# Design review: a minibinder against acyl-CoA thioesterase

The target is an acyl-CoA thioesterase from Alphaproteobacteria.

Target sequence: MEMEFECYRGVVHPWLCDAMGHMTTRHYTAMFDDASYHMFSMLGFTPEHLASGIGLADVKLTTSFLAELNAGALVIIHGKVTRIGTKSLTAFYRMSNLHTGETAATVEAVTAQFNLKTRRAIPLLPEIREGAARHLAEGTAPPA

Starting binder: DSVRRGRTYEYAKITFADGKRFSLPFDPELSPYSASDLAGLDPQSDEYIDRVFDRANAALAGGDNEEANFDAILDS

Structure prediction before any mutation:
């Protein structure tokens, strides 16, 4: 049983679309970005962490575009944590058309925690690791 | 010929303290700072992550246009 959770809802406004009424690829990626902010908030990442100098960096994003989304479509993105490392975690995001259920795009994201001043990766904070563990959707992940 | 549907894109993206985003495509034709030497490494390994940050920090020091790099990824 996969434990996906909702991390974004949006609307394909006409101004996000090309002349054919299809949302352009840059707006897909913007919506996945928004989803990741909500995902990490659900894992326990706070504005205080960011203000204290802790950032998140996508060290590998694999984005697949599978279907168009027309102007007026309602978008939902579900996410899950698939692997937890020492300094990073892997998440999978699935963007769907809310009314049809069709998957329009996916992202696999490897996100590292880093120090904003030194610009180097750091071990996941304990509270973030714990939050990620509560949302781990695939069986027991191997240790790092 | 640009075919967007069915395509898969791979890149790194880092947001810095002032909210600027910086993208590192993994295709050497898209950026002199691309990370082609990352092939075959586990993305969660220390070596992979350190190399991505080395590349991002070098690109920032070199004054790369973050928006232009991102557009090239989407258009390839």
């Amino acid at each position: 049983m996969e434990m996906e959770f909702e991390c974004y809802r949006g609307v394909v406004h006409p101004w996000l679309c090309d002349a054919m009424g299809h949302m352009t690829t840059r707006h897909y990626t913007a919506m996945f970005d928004d989803a990741s902010y909500h995902m990490f908030s659900m894992l326990g990442f706070t504005p205080e962490h960011l203000a204290s100098g802790i950032g998140l960096a996508d060290v590998k994003l694999t984005t697949s575009f599978l279907a168009e989304l027309n102007a007026g479509a309602l978008v939902i993105i579900h996410g899950k944590v698939t692997r937890i490392g020492t300094k990073s975690l892997t998440a999978f995001y699935r963007m769907s058309n809310l009314h049809t259920g069709e998957t329009a795009a996916t992202v696999e994201a490897v996100t590292a925690q880093f120090n904003l001043k030194t610009r180097r990766a750091i071990p996941l904070l304990p509270e973030i690791r714990e939050g990620a563990a509560r949302h781990l959707a695939e069986g027991t992940a191997p240790p790092a | 010929d640009s075919v967007r549907r069915g395509r898969t894109y791979e890149y790194a993206k880092i947001t810095f303290a002032d909210g600027k985003r910086f993208s590192l495509p993994f295709d050497p034709e898209l950026s002199p700072y691309s990370a082609s030497d990352l092939a075959g490494l586990d993305p969660q390994s220390d070596e992979y992550i350190d190399r991505v940050f080395d590349r991002a920090n070098a690109a920032l020091a070199g004054g790369d246009n973050e928006e232009a790099n991102f557009d090239a990824i989407l258009d390839s």

Every structure here, and every judgment that a swap raises, lowers or preserves binding, is computed rather than measured.

## Round 1: Y9Q + F26H

With Y9Q + F26H, affinity for the target is predicted to stay put. Like the tyrosine, the binder's Q9 forms a backbone hydrogen bond with target T63 and rests against target F65. In a binder loop, H26 only grazes target K60, where F26 made fuller contact. The starting design remains the running best.

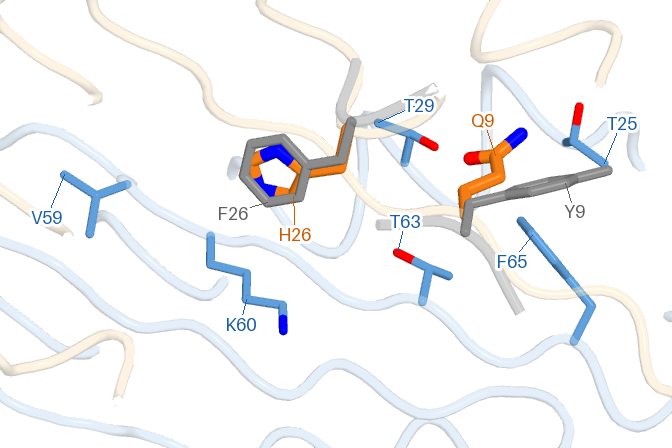
Y9Q + F26H near target K60, T63 and F65, with old side chains gray, new ones orange and target residues blue. The close-ups each come from a single predicted structure, whose polar contacts are dashed; only those that persist from model to model count as bonds in the text.

## Round 2: Y9F + D71F

As a result of Y9F + D71F, predicted affinity holds. Binder F9 keeps the backbone bond to target T63 but loses contact with target F65. In the binder's third helix, D71 only brushed target R26, and F71 finds no steady partner. Neither swap is kept.

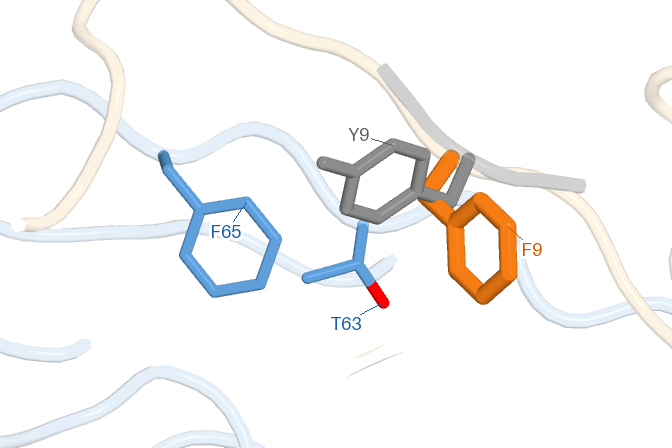
Y9F beside target T63 and F65.

## Round 3: F16I + Q44M

If the binder is edited by F16I + Q44M, it is expected to bind just as strongly. Binder I16 largely withdraws from target R119. M44 gives up the glutamine's hydrogen bonds to target R83, S88 and T90 and lies against target R83, I84, S88 and L89, so nonpolar contact may partly replace polar bonding. The running best stands.

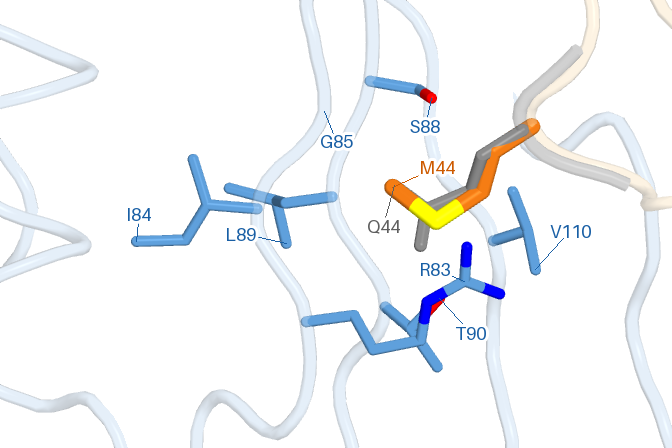
Q44M among target R83, I84, S88, L89 and T90.

## Round 4: Y9V

The Y9V mutant is predicted to be affinity-enhancing. Valine keeps the backbone bond to target T63 while giving up the tyrosine's contact with target F65. Position 9 lies in the binder's first strand, which pairs with a target strand, and a beta-branched residue plausibly steadies that pairing better than tyrosine, glutamine or phenylalanine. Y9V joins the running best.

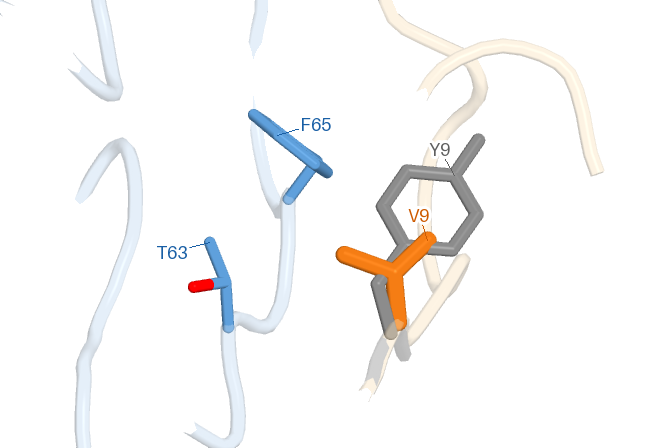
Y9V beside target T63 and F65.

## Round 5: E10M + I49A

With E10M + I49A, the binder's modelled hold on the target loosens. On the first strand, M10 still touches target T62 but loses the glutamate's hydrogen bond to it and the salt bridge with target K60. In the second helix, A49 is too short to fill the isoleucine's place against target V59 and A112. Either loss could be responsible, and both swaps are dropped.

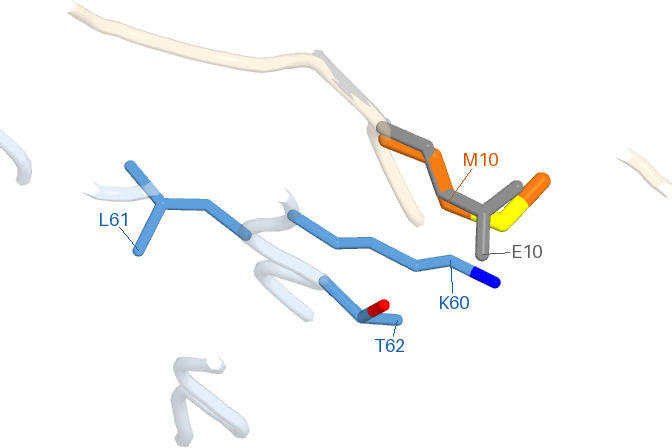
E10M beside target K60, L61 and T62.

## Round 6: L60Y + F70E

After L60Y + F70E, affinity is expected to increase. Binder Y60, in the second helix, lies against target R119 as the leucine did. In the third helix, E70 gives up most of the phenylalanine's contact with target R26 and T29, while binder L74 settles against target T29 and F65. That helix may sit better, but neither swap can be credited alone. Both enter the running best.

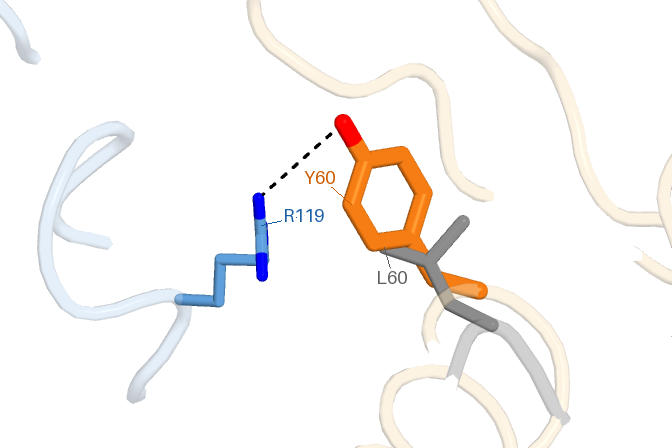
L60Y beside target R119.

## Round 7: Y48F + D71E

Computed affinity holds as a result of Y48F + D71E. Binder F48 keeps its ring against target V59 and K60 but lacks the hydroxyl that bonded to the V59 backbone, suggesting that the ring matters more. Binder E71 preserves the salt bridge that D71 now makes with target R26. The pair is not carried forward.

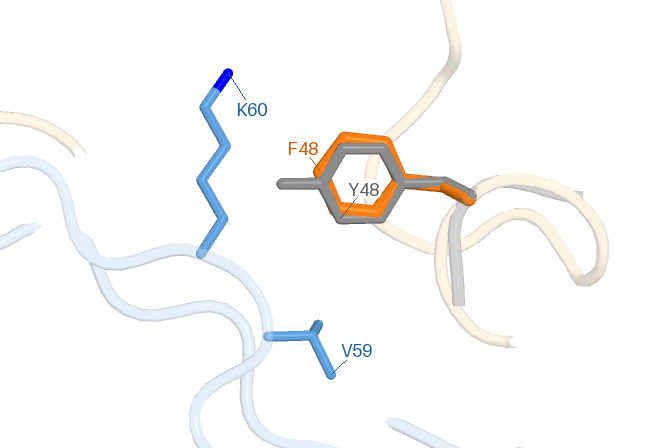
Y48F beside target V59 and K60.

## Round 8: R5V + D71N

Edited by R5V + D71N, the binder is predicted to bind about as strongly. Loop residue V5 trades a salt bridge with target E68 for contact along target L66, A67 and E68. Uncharged N71 loses the bridge to target R26. Neither bridge looks essential, though new contacts may be compensating. The running best is unchanged.

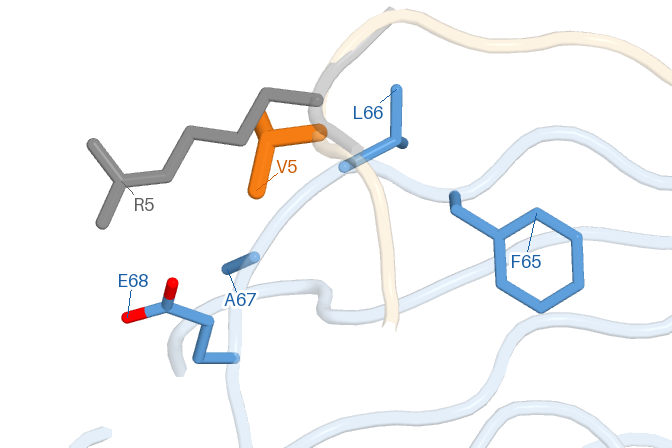
R5V beside target L66, A67 and E68.

## Round 9: E70D

The prediction classes E70D as affinity-reducing. Binder E70 only skims target T29, and the shorter D70 has no steady contact, which explains little. Aspartate is a poorer helix former than glutamate or phenylalanine and may unsettle the third helix, where binder L74 loses touch with target F65. E70 stays.

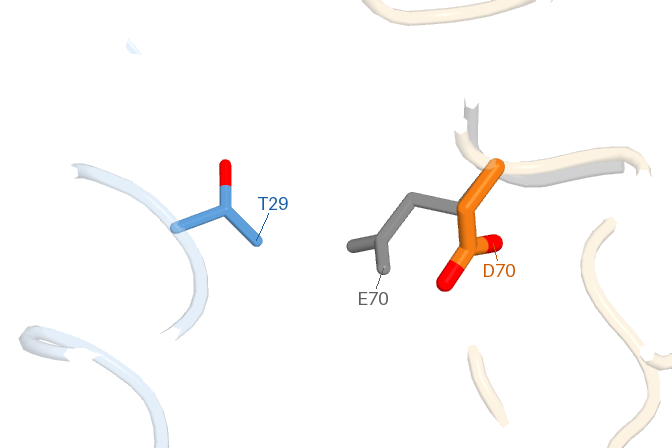
E70D near target T29.

## Round 10: D1S + F53I

With D1S + F53I, the predicted hold on the target tightens. At the binder's N-terminus, S1 hydrogen-bonds with target T25, including backbone to backbone, where D1 was only loosely engaged. In the second helix, I53 stays against target F114 and A121 but no longer reaches target A57 or R119. The terminal bonds may outweigh that loss, though the effects are not separated. Both swaps are carried forward.

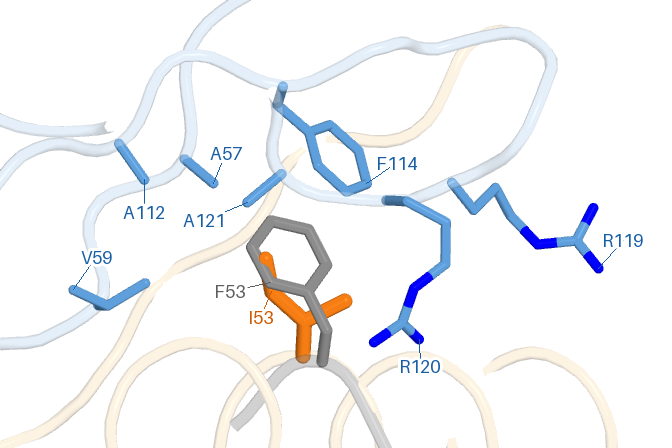
F53I among target A57, F114, R119 and A121.

## Round 11: I14W

In the event of I14W, affinity is predicted to decrease. On the first strand, tryptophan meets the same target residues as isoleucine, A57 and F114. Nearby, however, binder F16 loses target F114, binder I49 loses target V59, and binder D46 loses its salt bridge with target K87. The bulky ring probably pushes its neighbours out of place. I14 is retained.

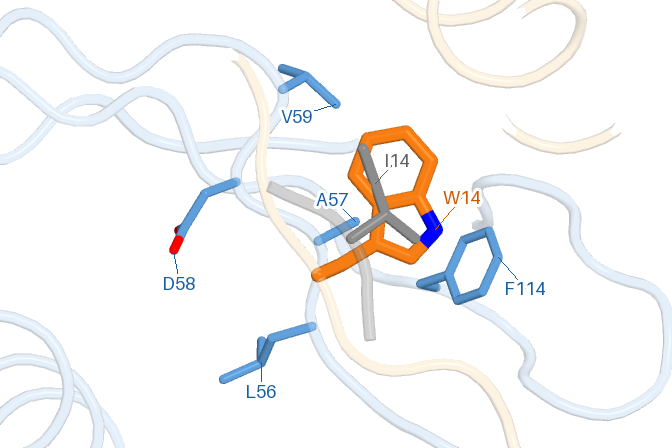
I14W beside target A57, V59 and F114.

## Round 12: D50L

As a result of D50L, modelled affinity holds. Leucine removes a salt bridge from the second helix to target R120, and binder D54 loses its own bridge to that arginine. Such pairs may contribute little, or new contacts with target V59 and V110 may offset them. The running best keeps D50.

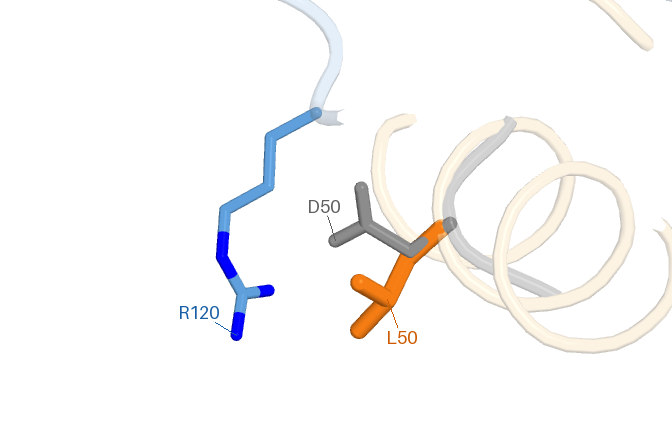
D50L beside target R120.

## Round 13: A17M

If the binder carries A17M, it is expected to bind just as strongly. The loop alanine scarcely reaches target L116, whereas methionine lies along target L116 and K117. The added contact may be too peripheral to repay the cost of ordering a flexible side chain. The swap is set aside.

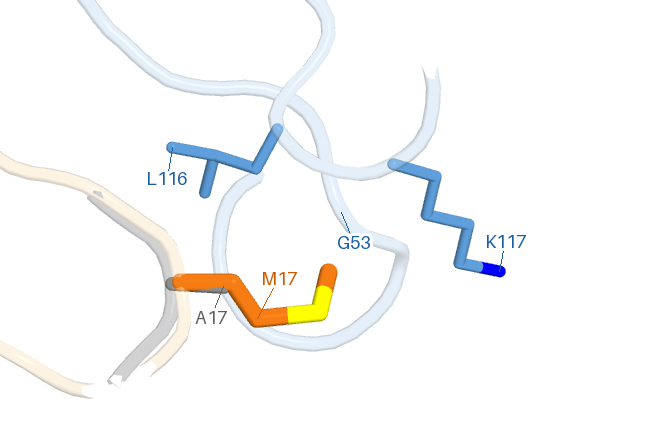
A17M beside target L116 and K117.

## Round 14: R7T

R7T is computed to be affinity-neutral. Both residues pair with target F65 through the backbone, so this strand position seems to depend little on its side chain. Threonine is beta-branched, yet does not repeat the gain seen at binder position 9. R7 stays.

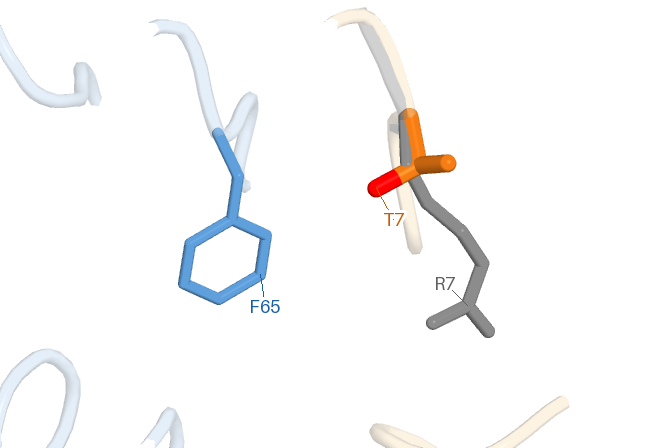
R7T beside target F65.

## Round 15: D42L + D46N

With D42L + D46N, the binder's predicted grip loosens. Loop residue L42 loses the salt bridge to target R83, and N46 touches target K87 without pairing charges. Between them, binder Q44 loses its hydrogen bonds to target S88 and its contact with target L89. The acids may position this stretch against a basic patch, though their separate roles are unresolved. Both aspartates stay.

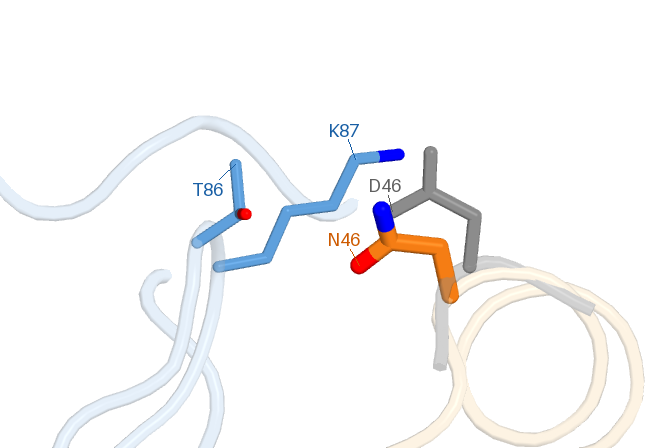
D46N beside target T86 and K87.

## Round 16: L74I

After L74I, affinity is expected to stay put. In the third helix, isoleucine covers target T25, T29 and F65 just as leucine does, so this patch appears to accept either branching pattern. The running best keeps L74.

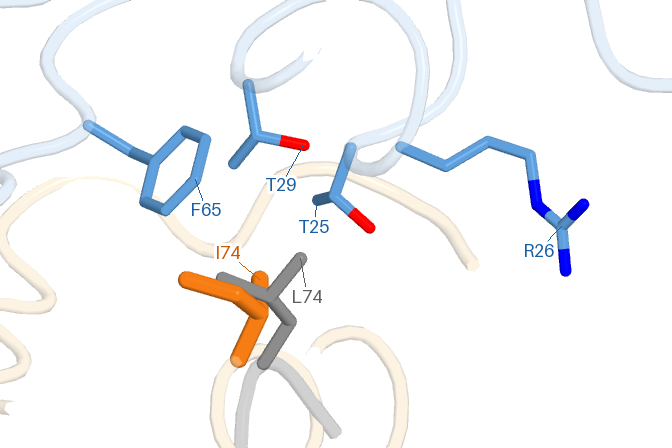
L74I among target T25, T29 and F65.

## Round 17: A35L + I53F

As a result of A35L + I53F, predicted affinity increases. Restoring binder F53 recovers contact with target A57, alongside F114 and A121. In the first helix, L35 just reaches target V59, where alanine had no steady contact. Position 53 has now changed in both directions in improved designs, each time with a partner swap, so neither residue is shown to be superior. Both swaps are kept.

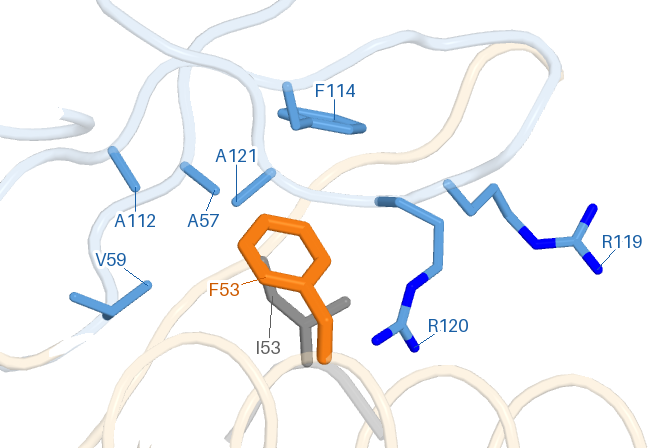
I53F among target A57, F114 and A121.

## The overall best design

The best design carries D1S + Y9V + A35L + L60Y + F70E, with position 53 back at phenylalanine. It is predicted to bind far better than the start, and its interface is modelled with confidence.

Final binder: SSVRRGRTVEYAKITFADGKRFSLPFDPELSPYSLSDLAGLDPQSDEYIDRVFDRANAAYAGGDNEEANEDAILDS

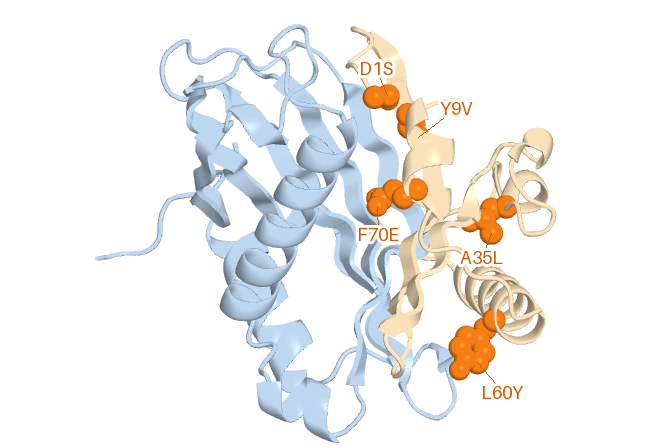
The final complex, with the target pale blue, the binder pale orange and side chains that differ from the start as orange spheres.

## What this target wants from a binder

The predictions favor a binder strand, positions 6 to 13, paired through its backbone with the target between D58 and F65. Valine is the best residue tried at binder position 9. In the best design, binder E10 pairs with target K60, and binder K13 and R21 with target D33.

Beside the strand, they favor well-fitted hydrophobic side chains over target A57, V59, F114 and A121. The binder supplies I14, an aromatic ring at 48, V52, and phenylalanine or isoleucine at 53. Leucine or isoleucine at binder position 74 covers target T25, T29 and F65.

Around the edges, the favored binder has an acidic stretch at 42 to 46 facing target R83 and K87, and S1 bonded to target T25. It also carries L35, Y60 and E70, which, like S1, arrive only in paired swaps.

The predictions argue against tryptophan at binder position 14, aspartate at 70, removing the charges at 42 and 46 together, and combining a neutral position 10 with a shortened position 49. Extra contact at the rim, as with A17M, brings no predicted gain by itself.